# Binding the Toll/interleukin-1 receptor domain-containing protein of unclassified Boseongicola

Target: MARLFMKTAGERETSLREAVRDGVEWDVFVSHKSDDTRQALDLARVIQREGLSSWVDVLDPNVAGDGRELDDYIERVLSRTFSLLALVTDVTHESWWVPFEIGLAFELRRYLSSFADRNMHLPSFLQKHPRLATHQDLRHWCARLNQLKKSDRPERVLLLEGRSVMAEDREAYLRAMRQLTADFR

Starting binder: MKSRFRRLLERMRQITREFMEEQGLPPDSFPSPRSSIPPPAESMSREQRIRLSDGYGDFVERRLAEDR

The predicted pose of the binder on its target:
Amino acid sequence: MARLFMKTAGERETSLREAVRDGVEWDVFVSHKSDDTRQALDLARVIQREGLSSWVDVLDPNVAGDGRELDDYIERVLSRTFSLLALVTDVTHESWWVPFEIGLAFELRRYLSSFADRNMHLPSFLQKHPRLATHQDLRHWCARLNQLKKSDRPERVLLLEGRSVMAEDREAYLRAMRQLTADFR
Amino acid sequence: MKSRFRRLLERMRQITREFMEEQGLPPDSFPSPRSSIPPPAESMSREQRIRLSDGYGDFVERRLAEDR
Repeated sequence: MARLFMKTAGERETSLREAVRDGVEWDVFVSHKSDDTRQALDLARVIQREGLSSWVDVLDPNVAGDGRELDDYIERVLSRTFSLLALVTDVTHESWWVPFEIGLAFELRRYLSSFADRNMHLPSFLQKHPRLATHQDLRHWCARLNQLKKSDRPERVLLLEGRSVMAEDREAYLRAMRQLTADFR
Repeated sequence: MKSRFRRLLERMRQITREFMEEQGLPPDSFPSPRSSIPPPAESMSREQRIRLSDGYGDFVERRLAEDR
């Protein structure tokens, strides 16, 4: 019946929470420019070691073709991820897609962070969100994501087709994001 | 009938068109999601393109906040 006493109870409890999140396939969407693939994969390895799944995708490939293919891609990826991590380097500053993805993720109540060298200047729209500069920062961030995933509180963001976003869910999300931003400068 | 997710995407595209118009850029020339070069702004300096991208990010946030 149970593998371990606490694991069995935690597993059932986690399963109920994940039923509320039905349709989420990835814990972290790692968004990056093609020039930064190696660094993005290094971040993904850290995330994996912390027990989280990730989807690593390049901002730079011309894969969409037209608007409908883009809509299908965004729906498949962003609607199925718990959080977005934007890898920011010198080549990222000129990207129009980053602000688009950040706006969407925020409206979908996805947790947000950027990974950038401490000397990197961040665009103003990213400065409002948690900032990670080291692999240790990323490990701490993943620990906080794990806590948020296990919570049955509104701080978990589950925005799926047909679901309503309640006002209290918005406030809980905003409260969590303010705390995360304060903790990850 | 369109999903709420699809309506958010359409709103994002409308906001993007509005930003382009404010910048004096063609409203239907939204760059590829993977492109770092804004359409018909090829003569812009790198610094100008960065400021435009930052301005776009702030504009998107403001317009979505107004919807809430």

All structures and outcomes here are computed predictions, untested by experiment.

## The binder's loop and second helix

Step 1. Binder I37, in the loop, grazes target W96, while Q48, in helix 2, has no lasting partner. If you try I to G at position 37 and Q to E at position 48, what do you anticipate for binding?

Prediction: Essentially no change. Neither new residue holds a contact, and the old ones probably contribute little. The starting binder remains the incumbent, the best design so far.

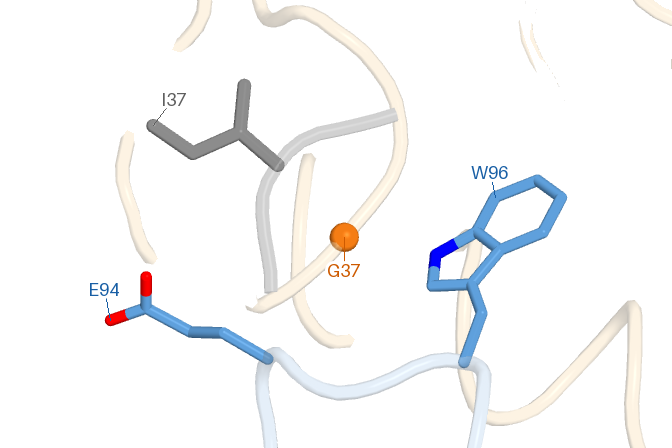
I to G at position 37 near target E94 and W96, with the old side chain gray, the new orange and target residues blue. These views use one predicted model apiece and draw its polar contacts as dashes; only those that persist from model to model count as bonds in the text.

Step 2. In helix 2, binder S53 hydrogen-bonds to target S95's backbone, E61 forms a salt bridge with target K128, and A65 is unengaged. Do S to T at position 53, E to L at position 61 and A to E at position 65 reduce predicted binding?

Prediction: No, they increase it, and all are kept. T53 meets target P99, L61 lies against F106 and F125, and E65 reaches F106. Covering these nonpolar surfaces may outweigh the lost polar contacts, though no mutation can be credited individually.

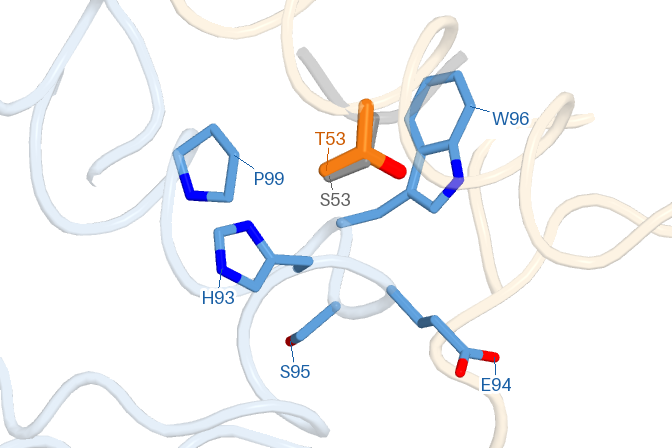
S to T at position 53, with target H93, E94, S95, W96 and P99.

Step 3. Binder R6, in helix 1, pairs with target D72 and E75; R34 touches target P61 and hydrogen-bonds to V63's backbone. True or false: with R to S at position 6 and R to K at position 34, modelled binding falls below the incumbent's.

Prediction: False; it binds about as well, and the incumbent stays. S6 loses the salt bridges, while K34 retains P61. Water competes for exposed charges, which may make these bridges dispensable.

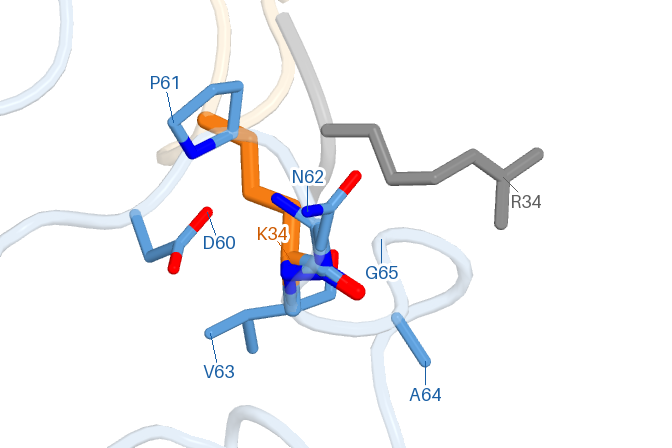
R to K at position 34, beside target D60 through G65.

Step 4. Binder D58 hydrogen-bonds to target S124 and F125's backbone; V60 brushes target P99 and G103. Do D to A at position 58 and V to I at position 60 favor or disfavor predicted complex formation?

Prediction: They favor it, and both carry forward. A58 gives up the hydrogen bonds, but I60 rests against target P99 and binder D54 settles against target S124. A snugger fit may explain the pair's gain.

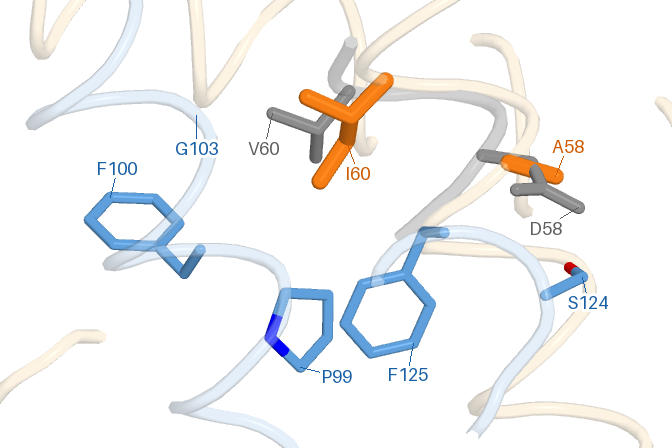
D to A at position 58 and V to I at position 60, with target P99, F100, G103, S124 and F125.

## The surface around target P99 and F100

Step 5. Binder L9 contacts target D71, F100 and L104, and binder F30 also touches F100. Are L to M at position 9 and F to L at position 30 likely to reinforce the interaction?

Prediction: No, it is likely left as is, so neither is kept. M9, similarly nonpolar, retains the same partners, while L30 only skims target W96. The ring at position 30 seems unnecessary.

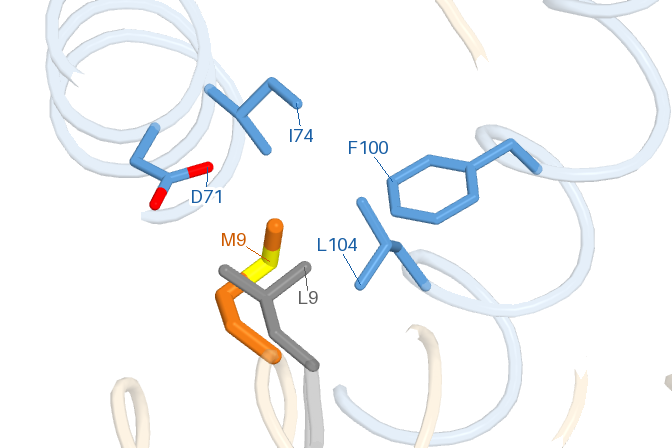
L to M at position 9, among target D71, I74, F100 and L104.

Step 6. Binder R4 hydrogen-bonds to target S164, and Y56 lies against target W96 and P99. What would you expect for binding from R to Q at position 4 and Y to F at position 56?

Prediction: Little difference, and the incumbent stands. Q4 shifts to target G162, and F56 keeps both partners, suggesting that tyrosine's hydroxyl is expendable.

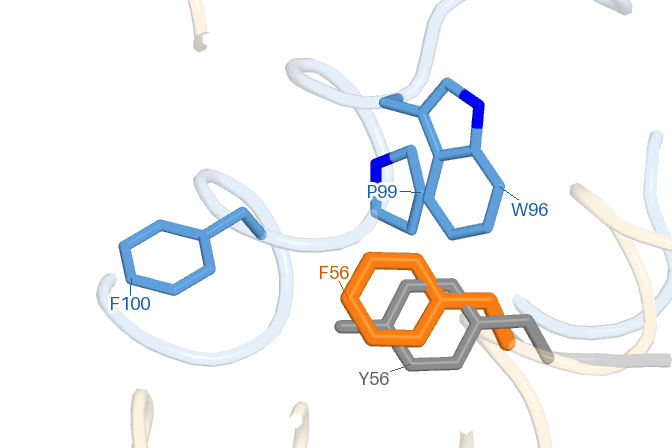
Y to F at position 56, with target W96, P99 and F100.

Step 7. Binder D54 touches target P123 and hydrogen-bonds to S124, while I60 contacts target P99. Do D to T at position 54 and I to R at position 60 reduce modelled binding?

Prediction: Yes, sharply, and both are discarded. The binder cannot be placed reliably, so no contacts explain the drop. Forcing arginine's charge against a nonpolar surface is a plausible cause, but losing the aspartate may also matter.

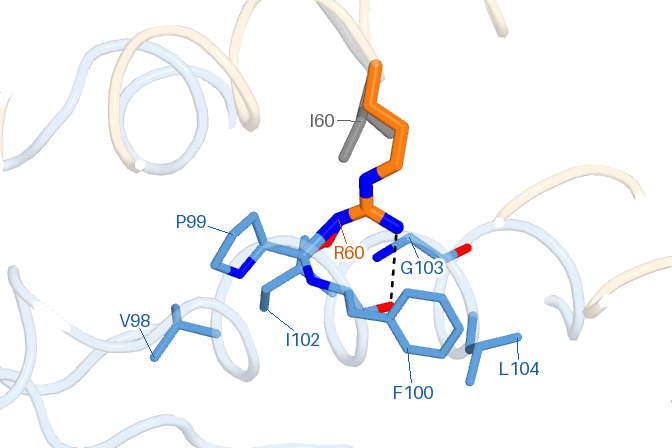
I to R at position 60, with target V98, P99, F100, I102, G103 and L104.

## The binder's loop and target S124

Step 8. Binder loop residues S35 and A41 have no steady partners. True or false: with S to D at position 35 and A to V at position 41, predicted binding is weaker than the incumbent's.

Prediction: False; it is stronger, making this the incumbent. D35 reaches target K33, and V41 meets target W96. Charge complementarity, added nonpolar contact or both could be responsible.

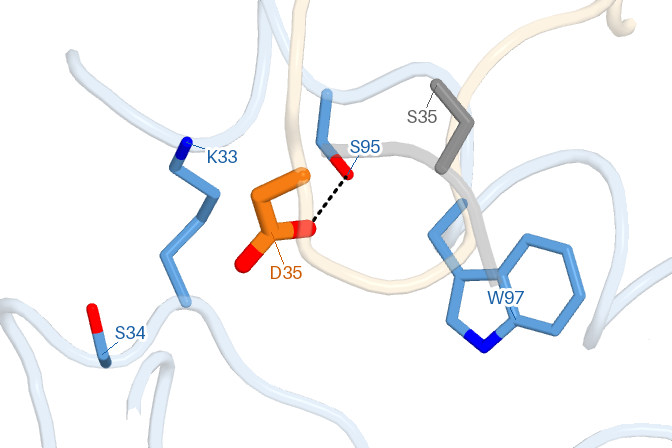
S to D at position 35 near target K33, S34, S95 and W97, with the old binder overlaid on the new pose.

Step 9. Binder D35 touches target K33, and D54 hydrogen-bonds to target S124's side chain and backbone. Is modelled complex formation favored or disfavored by D to Q at position 35 and D to N at position 54?

Prediction: Disfavored, so both aspartates stay. Q35 hardly reaches K33, and N54 trades the S124 bonds for contact with target P123. Neutral amides may be poorer partners at either site.

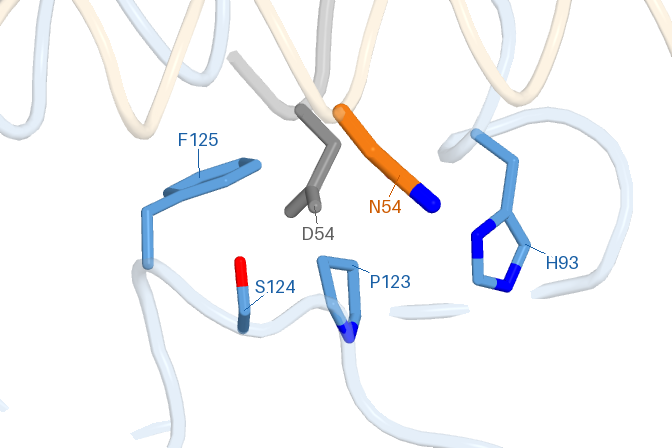
D to N at position 54, with target H93, P123, S124 and F125.

Step 10. Binder R4 grazes target R163 through V165, P33 contacts target L70 and W97, and R49 pairs with target E94. Are R to L at position 4, P to L at position 33 and R to A at position 49 likely to reinforce the interaction?

Prediction: No, it is likely undermined severely, and all are dropped. L4 meets target G162, L33 touches P61, W97 and F100, and A49 loses the salt bridge. That loss or a loop loosened without proline could be costly; their effects cannot be separated.

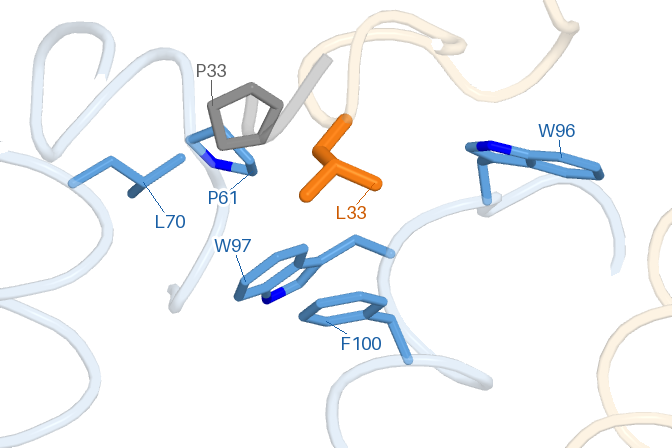
P to L at position 33, with target P61, L70, W96, W97 and F100.

Step 11. Binder D54 still hydrogen-bonds to target S124. If you try D to A at position 54 alone, what binding outcome do you anticipate?

Prediction: A decline, so D54 stays. A54 only brushes target P123 and F125. This isolated mutation suggests that the hydrogen bonds help and that alanine offers little in exchange.

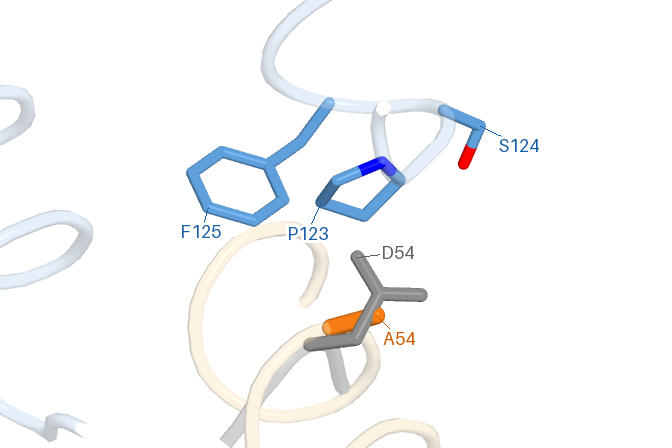
D to A at position 54, beside target P123, S124 and F125.

Step 12. Alongside D54's bonds to target S124, binder A58 lightly touches target S124 and F125. Do D to Y at position 54 and A to T at position 58 reduce predicted binding?

Prediction: No, binding holds, and the incumbent remains. Y54 spreads across target H93, P123 and F125, while T58 stays peripheral. The broad ring may compensate for the missing hydrogen bonds.

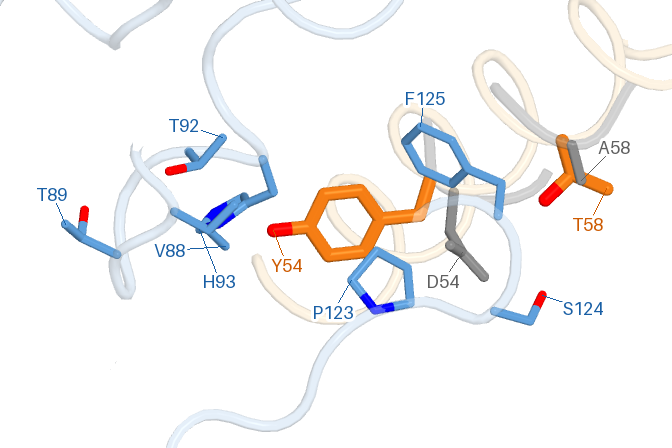
D to Y at position 54 and A to T at position 58, with target V88, T89, T92, H93 and P123 through F125.

## Target W96 and the edges of the interface

Step 13. Binder P39, in the loop, makes no sustained target contact. True or false: with P to F at position 39, the binder is predicted to bind less well than the incumbent.

Prediction: False; it binds better and becomes the incumbent. F39 lies against target W96, binder P31 gains target W97 and F100, and binder I37 gains target E94. The ring probably covers more of the tryptophan and helps seat the loop.

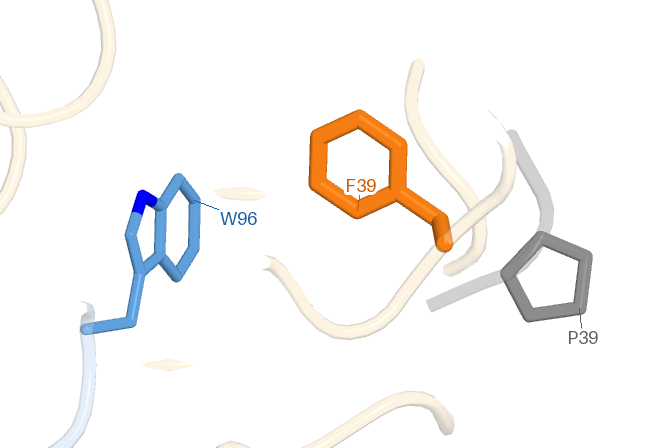
P to F at position 39, beside target W96.

Step 14. Binder R4 skims target G162 through V165. Does R to E at position 4 favor or disfavor predicted complex formation?

Prediction: It disfavors it, so R4 stays. E4's local contacts are similarly faint and explain little, although distant ones disappear, including binder T53's hydrogen bond to target W96. Since glutamine was tolerated, negative charge near acidic target residues may be the problem.

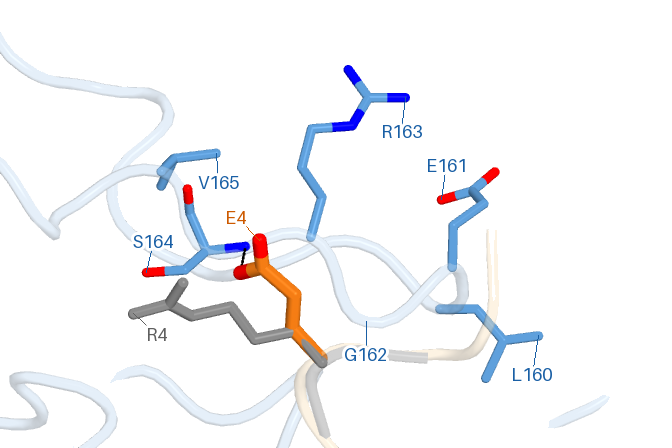
R to E at position 4, with target L160 through V165.

Step 15. Binder S36 grazes target E94 and W96; Y56 contacts target W96 and P99. Are S to G at position 36 and Y to L at position 56 likely to reinforce the interaction?

Prediction: No, it is likely weakened greatly, and neither is kept. G36 has no partner, L56 retains only P99, and binder F19 and I37 also lose target W96. Given phenylalanine's tolerance, position 56 may need a ring, though glycine's flexibility could contribute.

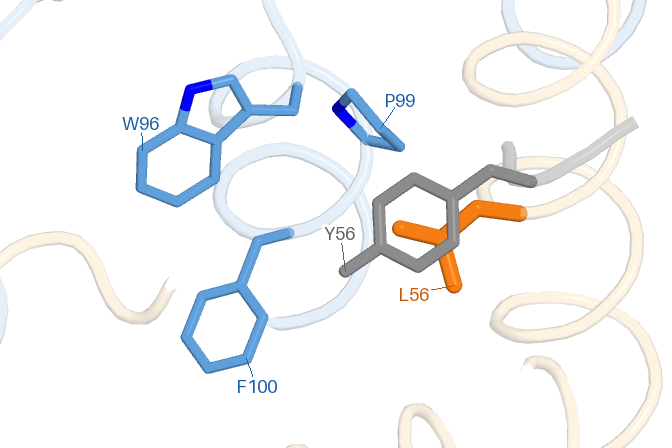
Y to L at position 56, with target W96, P99 and F100.

Step 16. Binder R13 pairs with target D71, S36 brushes target E94 and W96, and P38 rests against W96. What would you expect for binding from R to E at position 13, S to G at position 36 and P to D at position 38?

Prediction: A decline, leaving the incumbent in place. E13 loses its salt bridge, as does binder R6 with target D72 and E75. G36 grazes target P61, and D38 only skims S95 and W96. Charge repulsion and a looser loop are both plausible causes.

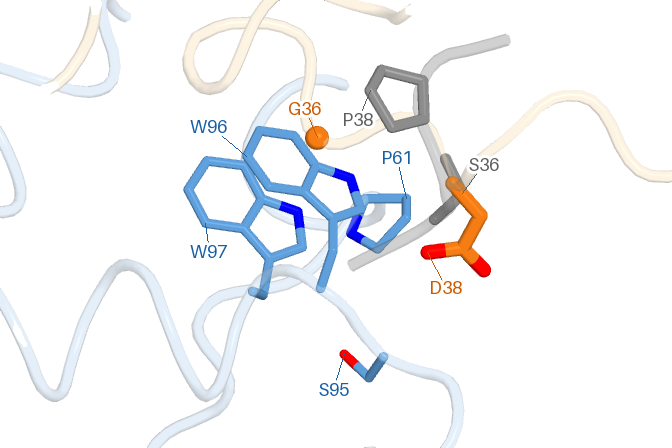
S to G at position 36 and P to D at position 38 near target P61, S95, W96 and W97, with the old binder overlaid on the new pose.

## What this target wants

The best design combines the mutations from steps 2, 4, 8 and 13. It has a confidently modelled interface and is predicted to bind far better than the starting binder.

Best design: MKSRFRRLLERMRQITREFMEEQGLPPDSFPSPRDSIPFPVESMSREQRIRLTDGYGAFILRRLEEDR

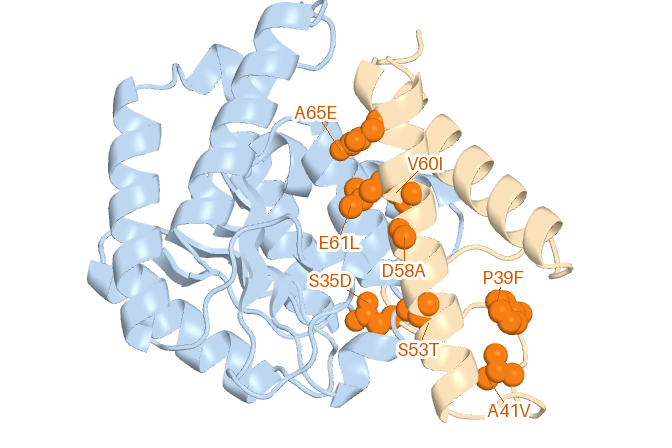
The whole final complex, with the target pale blue, the binder pale orange and side chains that differ from the start as orange spheres.

The predictions favor nonpolar coverage of target W96, which is surrounded by binder F19, M20, P31, I37, P38, F39, L52 and Y56. Phenylalanine at position 39 is the best-isolated gain, and an aromatic ring seems preferred at 56. Binder F5, L8, L9 and M12 cover the target's I74, F100, L104 and L108, while I60, L61 and L64 cover its P99, F106 and F125. Of these, positions 5, 8, 12 and 64 are untested.

Among polar contacts, the predictions favor aspartate at binder position 54, facing target S124, with tyrosine a possible alternative. They also lean toward aspartate at 35 near target K33 and arginines at 13 and 49 opposite target D71 and E94, although these are only tested in combination. The salt bridges from binder position 6 appear optional.

The mutations most clearly disfavored are glutamate at binder position 4 and alanine at 54. With less certainty, the predictions also argue against arginine at 60, leucine at 56, glycine at 36 and replacing the prolines at 33 and 38.